Side-chain preferences of an antibody Fv modelled against a TfoX/Sxy family protein

The target is a TfoX/Sxy family protein from Bowmanella denitrificans, possibly a single domain of it. The site is largely helical, with loops between the helices, and mixes exposed hydrophobic side chains with several basic ones. All structures and binding outcomes here are computed predictions, not measurements.

Target sequence: MTDLASLPGLGPKSARWLNESGIHSLAQLQAIGAIRAYAMVSAQRPVSLNLLYALVGALEGRRWQDVAKQDRASLIMALDGYQQLTQMAKEDDQPA

Starting Fv: VH: EVQLVESGGGLVQPGGSLRLSCAASGFNISDYEMHWVRQAPGKGLEWVGWIQDYPILTDYADSVKGRFTISADTSKNTAYLQMNSLRAEDTAVYYCARMEYSEDYWGQGTLVTVSS VL: DIQMTQSPSSLSASVGDRVTITCRASQDEDSDLAWYQQKPGKAPKLLIYSDDELASGVPSRFSGSGSGTDFTLTISSLQPEDFATYYCQQDDFGIVTFGQGTKVEIK

Computed backbone of the complex, before any changes:
Amino acid sequence: MTDLASLPGLGPKSARWLNESGIHSLAQLQAIGAIRAYAMVSAQRPVSLNLLYALVGALEGRRWQDVAKQDRASLIMALDGYQQLTQMAKEDDQPA
Amino acid sequence: EVQLVESGGGLVQPGGSLRLSCAASGFNISDYEMHWVRQAPGKGLEWVGWIQDYPILTDYADSVKGRFTISADTSKNTAYLQMNSLRAEDTAVYYCARMEYSEDYWGQGTLVTVSS
Amino acid sequence: DIQMTQSPSSLSASVGDRVTITCRASQDEDSDLAWYQQKPGKAPKLLIYSDDELASGVPSRFSGSGSGTDFTLTISSLQPEDFATYYCQQDDFGIVTFGQGTKVEIK
């Protein structure tokens, strides 16, 4: 079983933050995905987009620095889309 | 070419306020983390805080939290450091910086002196 | 919060000497440890990032090593332009901490 802290780009602090959000294993992180995992952590505390890049890197076998350079625009769009969808779901969650 | 130019430093009395500007050129500040770092005369570097444009995020060193505010105006490509309730120990050269994993860019610094 | 302690605070050395500066973090965090050089009246300049990677344009006589809480900057053969103050810096997903600095002076 791979410890989250041992994944490239992650360590004891990011692993603790993931654990506090309910993510305890690589399998859980894979199922949740980097965008949602970042959103879950950032709901608990302010964290740099570097964590998002590190989560993508850990899942894709890439260095977070390369993710940041290559994927920043697309990841920001994906994060914005995810947050808009979660906001719309909350606004529509009213009893009929 | 990337350039950062700080301005707004000067002499201010304890308890006063001052706003520093960091004008950026050669890149969009909305795409990068922008940091403020200060250095008291004859002393080491002290991180002050940072701003990320999206998602909007700022954070600060404990020594300035509650007194200093970092903001940005992306239409002017300029970051700001609003300093309130200034103390003598805030006397320093203030740098703005764009820090990347393999490269860094710093301004020339602007001196703030807090003295009666 | 993390505190970064450098050793020594200052040292005197001659051109050609091997110089070693250490940096100790108070906690083992997700570190992206960097080393900076600063000359009087100038802004700092990045030397080492990600613990041991040379920044662009930095001579190979500089090297970084270490992990966890203990890190080292080594200058294999000190040159006249290397007399400066050196800072370690840890970036932990937004929070940045500098060491107190190590001044390298001419003997």
């Amino acid at each position: 079983m791979t410890d989250l802290a041992s994944l490239p780009g992650l360590g004891p602090k990011s692993a603790r933050w993931l654990n506090e959000s309910g993510i305890h294993s690589l399998a859980q992180l894979q199922a949740i995905g980097a965008i949602r995992a970042y959103a879950m952590v950032s709901a608990q505390r302010p964290v740099s987009l570097n964590l998002l890049y590190a989560l993508v890197g850990a899942l894709e076998g890439r260095r977070w620095q390369d993710v940041a350079k290559q994927d920043r625009a697309s990841l920001i769009m994906a994060l914005d889309g995810y947050q808009q969808l979660t906001q719309m779901a909350k606004e529509d969650d009213q009893p009929a | 070419e990337v350039q950062l130019v700080e301005s707004g430093g000067g002499l201010v009395q304890p308890g006063g306020s001052l706003r520093l500007s960091c004008a950026a050129s050669g890149f969009n500040i909305s795409d990068y983390e922008m940091h403020w770092v200060r250095q008291a005369p004859g002393k080491g570097l002290e991180w002050v805080g940072w701003i990320q444009d999206y998602p909007i995020l700022t954070d600060y060193a404990d020594s300035v939290k509650g007194r200093f505010t970092i903001s940005a105006d992306t239409s002017k490509n300029t970051a700001y450091l609003q300093m309130n309730s200034l103390r003598a120990e805030d006397t320093a050269v203030y740098y703005c910086a764009r820090m990347e994993y393999s490269e860094d860019y710093w301004g020339q610094g602007t001196l703030v002196t807090v003295s009666s | 919060d993390i505190q970064m302690t450098q050793s020594p605070s200052s040292l005197s050395a001659s051109v050609g000497d091997r110089v070693t500066i250490t940096c100790r973090a108070s906690q083992d965090e997700d570190s992206d440890l960097a080393w900076y050089q600063q000359k009087p009246g100038k802004a700092p300049k990045l030397l080492i990032y990600s613990d041991d990677e040379l920044a662009s344009g930095v001579p190979s006589r500089f090297s970084g090593s270490g992990s966890g809480t203990d890190f080292t900057l080594t200058i294999s053969s000190l040159q006249p332009e290397d007399f400066a103050t050196y800072y370690c810096q840890q970036d932990d997903f937004g929070i940045v901490t500098f060491g107190q600095g190590t001044k390298v002076e001419i003997k």

Binder residues are marked HC (heavy chain) or LC (light chain), and unmarked residues are the target's. Numbering is sequential along each chain. Each mutant is built on, and compared with, the baseline, meaning the best design so far.

1. LC F93T replaces a CDR-L3 phenylalanine that lies against Ser14, Trp17, Asn50, Leu51 and Ala54 and shares a main-chain hydrogen bond with Ser48. What follows for predicted binding is severe impairment, and the substitution is dropped. The mutant cannot be placed reliably on the target. The ring bridges two separate stretches of target sequence, and a small, branched threonine probably cannot fill that space.

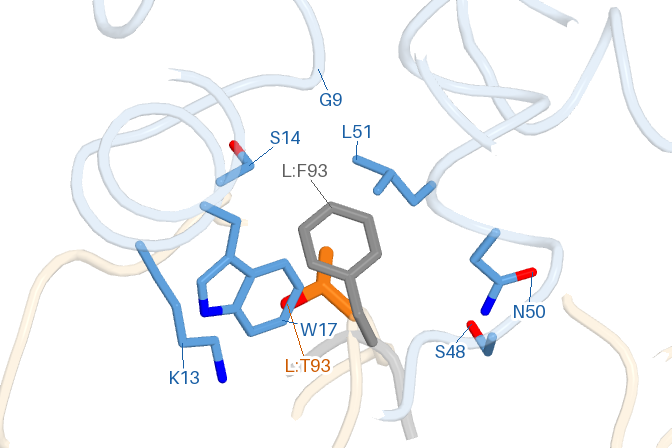
LC F93T beside Ser14, Trp17, Asn50 and Leu51, with the old side chain gray, the new one orange and target residues blue. Only one of the repeated predictions is pictured each time, with dashes for its possible hydrogen bonds; the text goes by what most predictions agree on, which may be fewer bonds.

2. HC Y54I and HC L57W come together in CDR-H2. HC Tyr54 rests on Ile76 and Asp80, hydrogen bonding to the latter, while HC Leu57 touches Pro46 and Val47. The mutant is predicted to bind more tightly and becomes the baseline. The isoleucine keeps both packing partners without the hydrogen bond, and the tryptophan covers Arg45 and Pro46 and hydrogen bonds to Ser42. Neighbours adjust too: HC Gln52 gains a bond to Tyr38, for example, while HC Glu33 loses one to Asn50. The loop may simply sit better, but neither substitution can be credited alone.

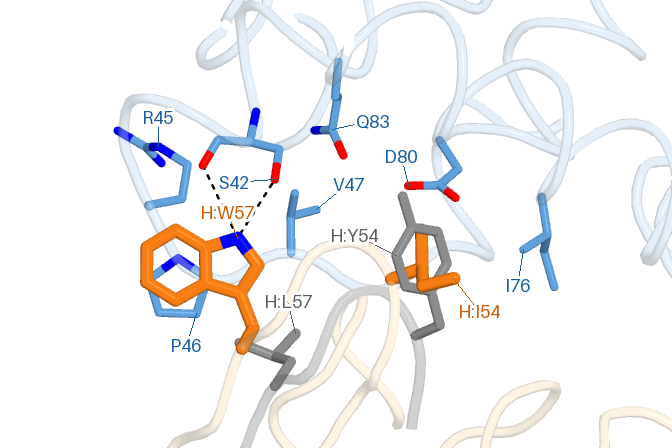
HC Y54I and HC L57W with Ser42, Arg45, Pro46, Ile76 and Asp80.

3. LC D30Y is paired with LC F93M. In CDR-L1, LC Asp30 hydrogen bonds to the backbone of Gly11 and Ser14 and to the Ser14 side chain, while LC Phe93 sits against Trp17 and Leu51. The modelled complex shows greatly impaired binding, and neither substitution is kept. No dependable pose emerges. A small carboxylate suits backbone amides near the start of a helix far better than a tyrosine should, and methionine lacks a flat ring, so either change could be responsible.

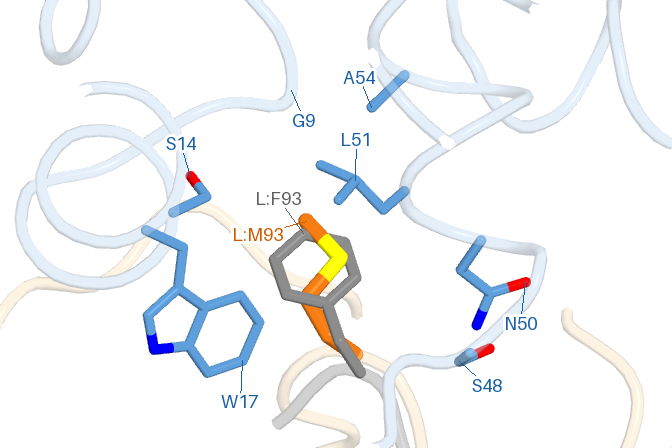
LC F93M among Ser14, Trp17, Asn50 and Leu51.

4. LC I95P alters a CDR-L3 residue with no persistent target contact. There is no net effect on predicted binding, so the baseline stands. The proline also stays clear of the target, and LC Glu29 loses its packing against Lys13 at no evident cost. The loop appears to tolerate a more constrained backbone here.

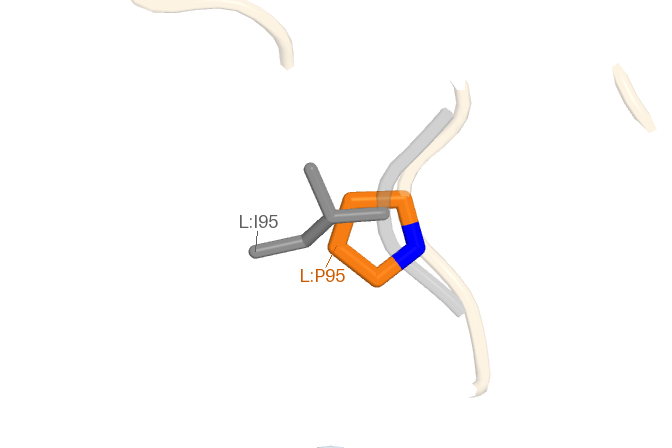
LC I95P, with no target residue close enough to be drawn.

5. HC W57V and HC Y101H shrink two aromatics. HC Trp57 engages Ser42, Arg45 and Pro46, and HC Tyr101 in CDR-H3 lies along Trp64, Gln65, Ala68 and Lys69. This mutant is expected to bind about as tightly as the baseline and is set aside. The valine retains only Pro46, the histidine only Trp64, and HC Gln52 loses a bond to the Val47 backbone. Unless the two changes offset each other, the large rings contribute less than their reach suggests.

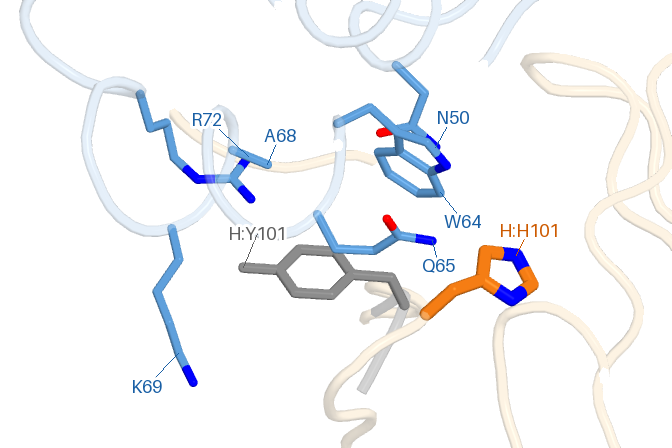
HC Y101H near Trp64, Gln65, Ala68 and Lys69.

6. LC D92N neutralizes a CDR-L3 aspartate that forms a salt bridge with Lys13. The complex shows essentially unchanged binding in the prediction, and the aspartate stays. The asparagine only grazes Lys13 and Trp17. The salt bridge probably earns little, as is common when pairing two charges costs them their hydration.

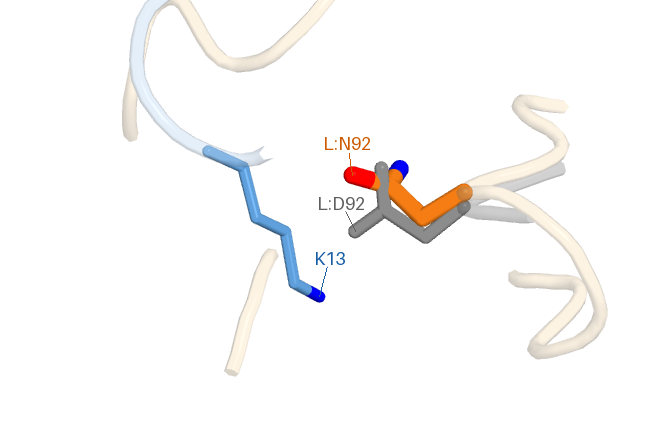
LC D92N next to Lys13.

7. HC D31L changes a CDR-H1 residue whose only contact is a hydrogen bond from its backbone to Arg72. Predicted binding is enhanced, and the substitution is carried forward. The leucine preserves that bond, which needs no particular side chain, and adds packing against Ile76. The likely gain comes from covering hydrophobic helix surface that the aspartate leaves unused.

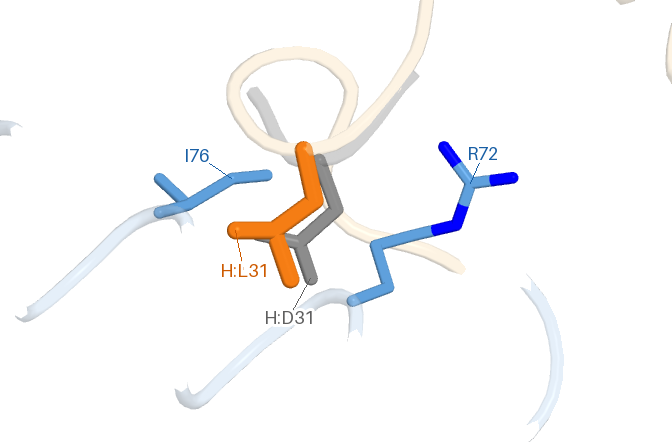
HC D31L with Arg72 and Ile76.

8. HC W57Q removes the indole that lies against Ser42, Arg45 and Pro46 and bonds to the Ser42 backbone. The mutant binds more tightly by prediction and becomes the new baseline. The glutamine still touches Pro46 and hydrogen bonds to the backbone of both Ser42 and Val47. Nearby, HC Glu33 settles against Ser48, while HC Gln52 gives up its contacts with Val47 and Ser48. An amide can both donate and accept hydrogen bonds, which may suit this exposed backbone better than bulk does.

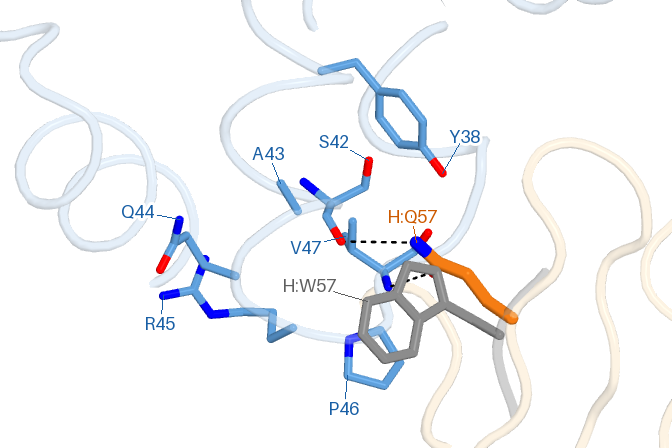
HC W57Q alongside Ser42, Arg45, Pro46 and Val47.

9. HC I56R puts a charge at a CDR-H2 position that makes no lasting contact with the target. The computed complex shows improved binding, and the arginine joins the baseline. It makes no lasting contact either, although HC Gln52 recovers its hydrogen bond to the Val47 backbone. An indirect effect on the loop is possible, but the contacts do not really explain the gain.

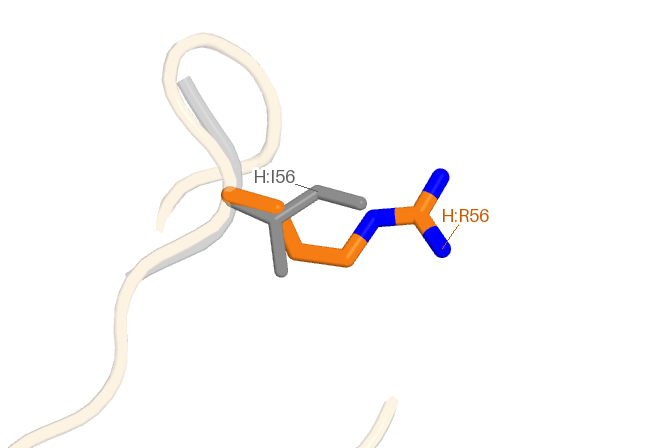
HC I56R, with no target residue within drawing range.

10. LC D92L swaps the aspartate paired with Lys13 for a hydrophobic side chain. The predicted result is no net change in binding, and the substitution is not kept. The leucine loses Lys13 and only brushes Trp17. Taken with the asparagine mutant, this suggests the charge is dispensable and that leucine finds little surface to bury.

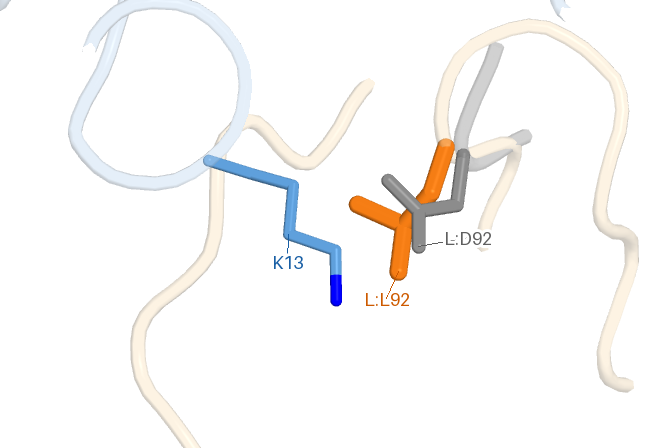
LC D92L next to Lys13.

11. HC Y101L replaces the tyrosine that rests on Trp64, Gln65 and Ala68 and hydrogen bonds to the Gln65 backbone. The mutant is predicted to bind about as tightly as the baseline, which is retained. The leucine lies against Trp64, Gln65 and Lys69 without the hydrogen bond, so neither the ring nor its hydroxyl appears necessary.

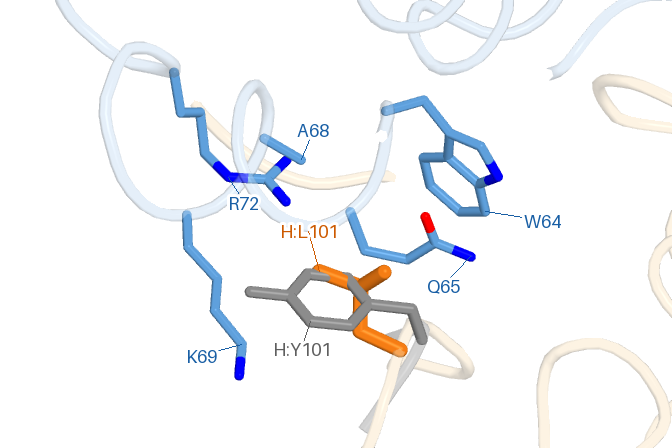
HC Y101L near Trp64, Gln65, Ala68 and Lys69.

12. LC E53D shortens a CDR-L2 glutamate that forms a salt bridge with Arg63. The model shows unchanged binding, and the glutamate stays. The aspartate makes the same bridge, presumably because the flexible arginine accommodates either length. Since both residues are acidic, the importance of the charge remains untested.

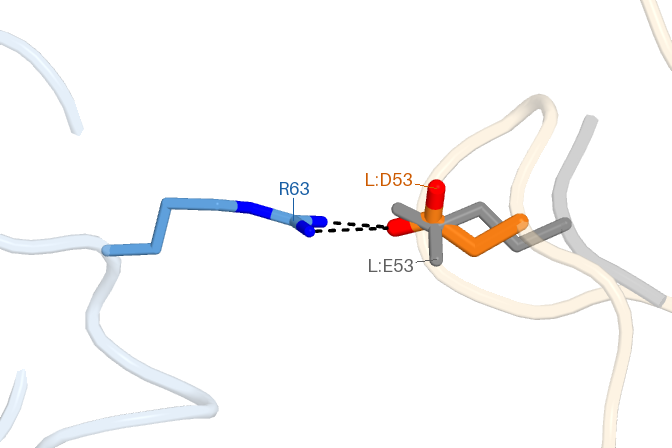
LC E53D with Arg63.

13. HC I54R introduces a basic side chain where the isoleucine meets Ile76 and Asp80. No net effect on binding is predicted, so the isoleucine remains. The arginine keeps contact with Ile76 and forms a salt bridge with Asp80, while HC Glu33 loses its packing against Ser48. The new ion pair may only repay the cost of desolvating and ordering the arginine.

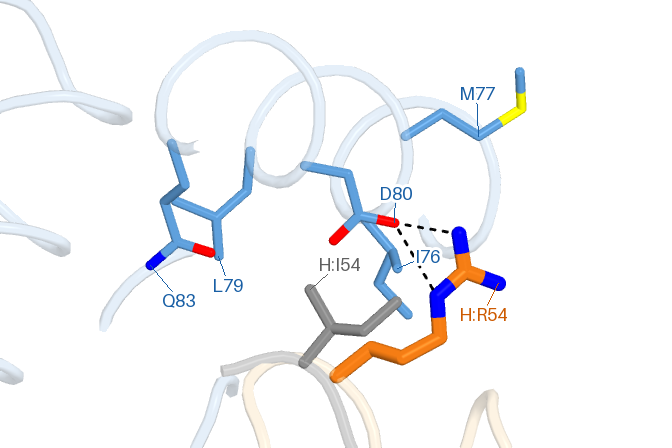
HC I54R with Ile76, Leu79, Asp80 and Gln83.

14. LC F93S takes away the ring that contacts Ser14, Trp17, Asn50 and Leu51. The mutant is expected to bind less tightly than the baseline and is discarded. The serine keeps the main-chain bond to Ser48, but of the packing partners only Trp17 remains. As with threonine, lost hydrophobic contact is the likely cause. The penalty is milder here, but the baselines differ, so the two residues cannot be compared directly.

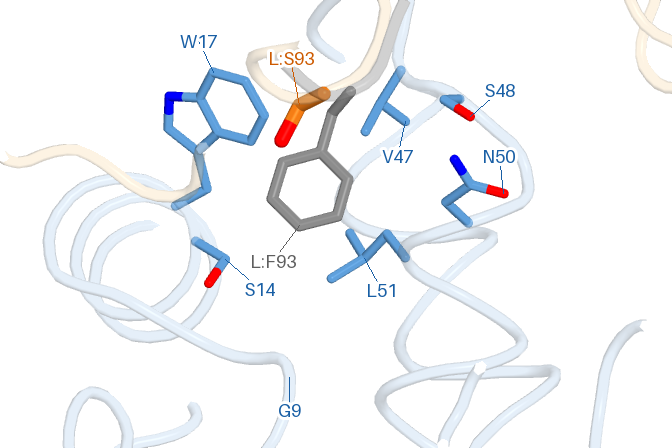
LC F93S among Ser14, Trp17, Ser48, Asn50 and Leu51.

15. HC Y101N puts a small polar residue in place of the tyrosine lying along Trp64, Gln65 and Ala68. Binding in the modelled complex is about the same, and the baseline is unchanged. The asparagine scarcely reaches Trp64, and LC Asp30 loses its packing against Ser14. With histidine and leucine also tolerated, this position seems to contribute little despite the tyrosine's broad footprint.

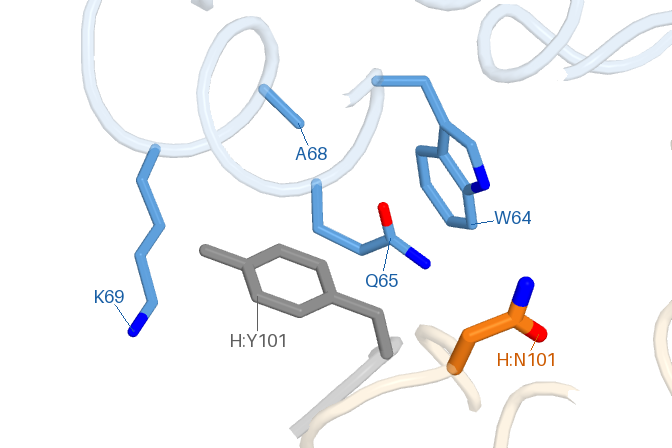
HC Y101N near Trp64, Gln65, Ala68 and Lys69.

The best design is the one reached with mutant 9. It carries HC D31L, Y54I, I56R and L57Q with the original light chain, and is predicted to bind far better than the starting Fv, with a confidently modelled interface.

Final Fv: VH: EVQLVESGGGLVQPGGSLRLSCAASGFNISLYEMHWVRQAPGKGLEWVGWIQDIPRQTDYADSVKGRFTISADTSKNTAYLQMNSLRAEDTAVYYCARMEYSEDYWGQGTLVTVSS VL: DIQMTQSPSSLSASVGDRVTITCRASQDEDSDLAWYQQKPGKAPKLLIYSDDELASGVPSRFSGSGSGTDFTLTISSLQPEDFATYYCQQDDFGIVTFGQGTKVEIK

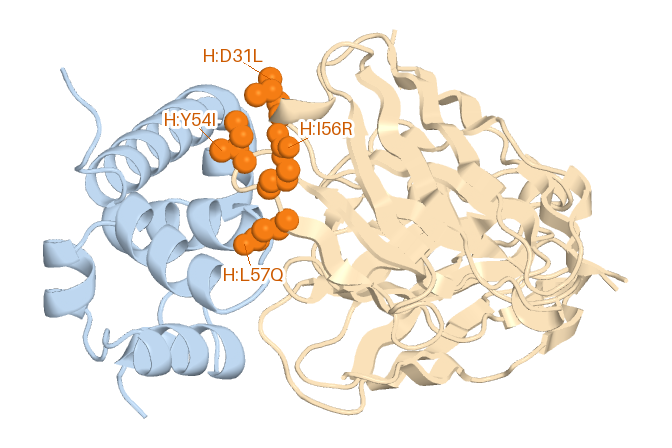
The whole final complex, with the target pale blue, the binder pale orange and side chains that differ from the start as orange spheres.

The predictions favor, above all, keeping the phenylalanine at LC 93, against Trp17 and Leu51. They also support retaining LC Asp30 by the Gly11 to Ser14 backbone, although it is changed only in a double mutant. On the heavy chain, they favor a hydrophobic leucine at HC 31 to cover Ile76, isoleucine or arginine at HC 54 beside Ile76 and Asp80, and a glutamine at HC 57 to hydrogen bond with the Ser42 and Val47 backbone. Arginine is preferred at HC 56 for reasons that remain unclear. HC Glu33, Trp50 and Gln52 also engage the Pro46 to Leu49 segment, but are untested.

LC 92, LC 95 and HC 101 tolerate the replacements tried, LC 53 accepts either acid, and neither losing the salt bridge to Lys13 nor adding one to Asp80 shifts predicted binding. What the models argue against is a small polar residue at LC 93, or replacing that ring and LC Asp30 together.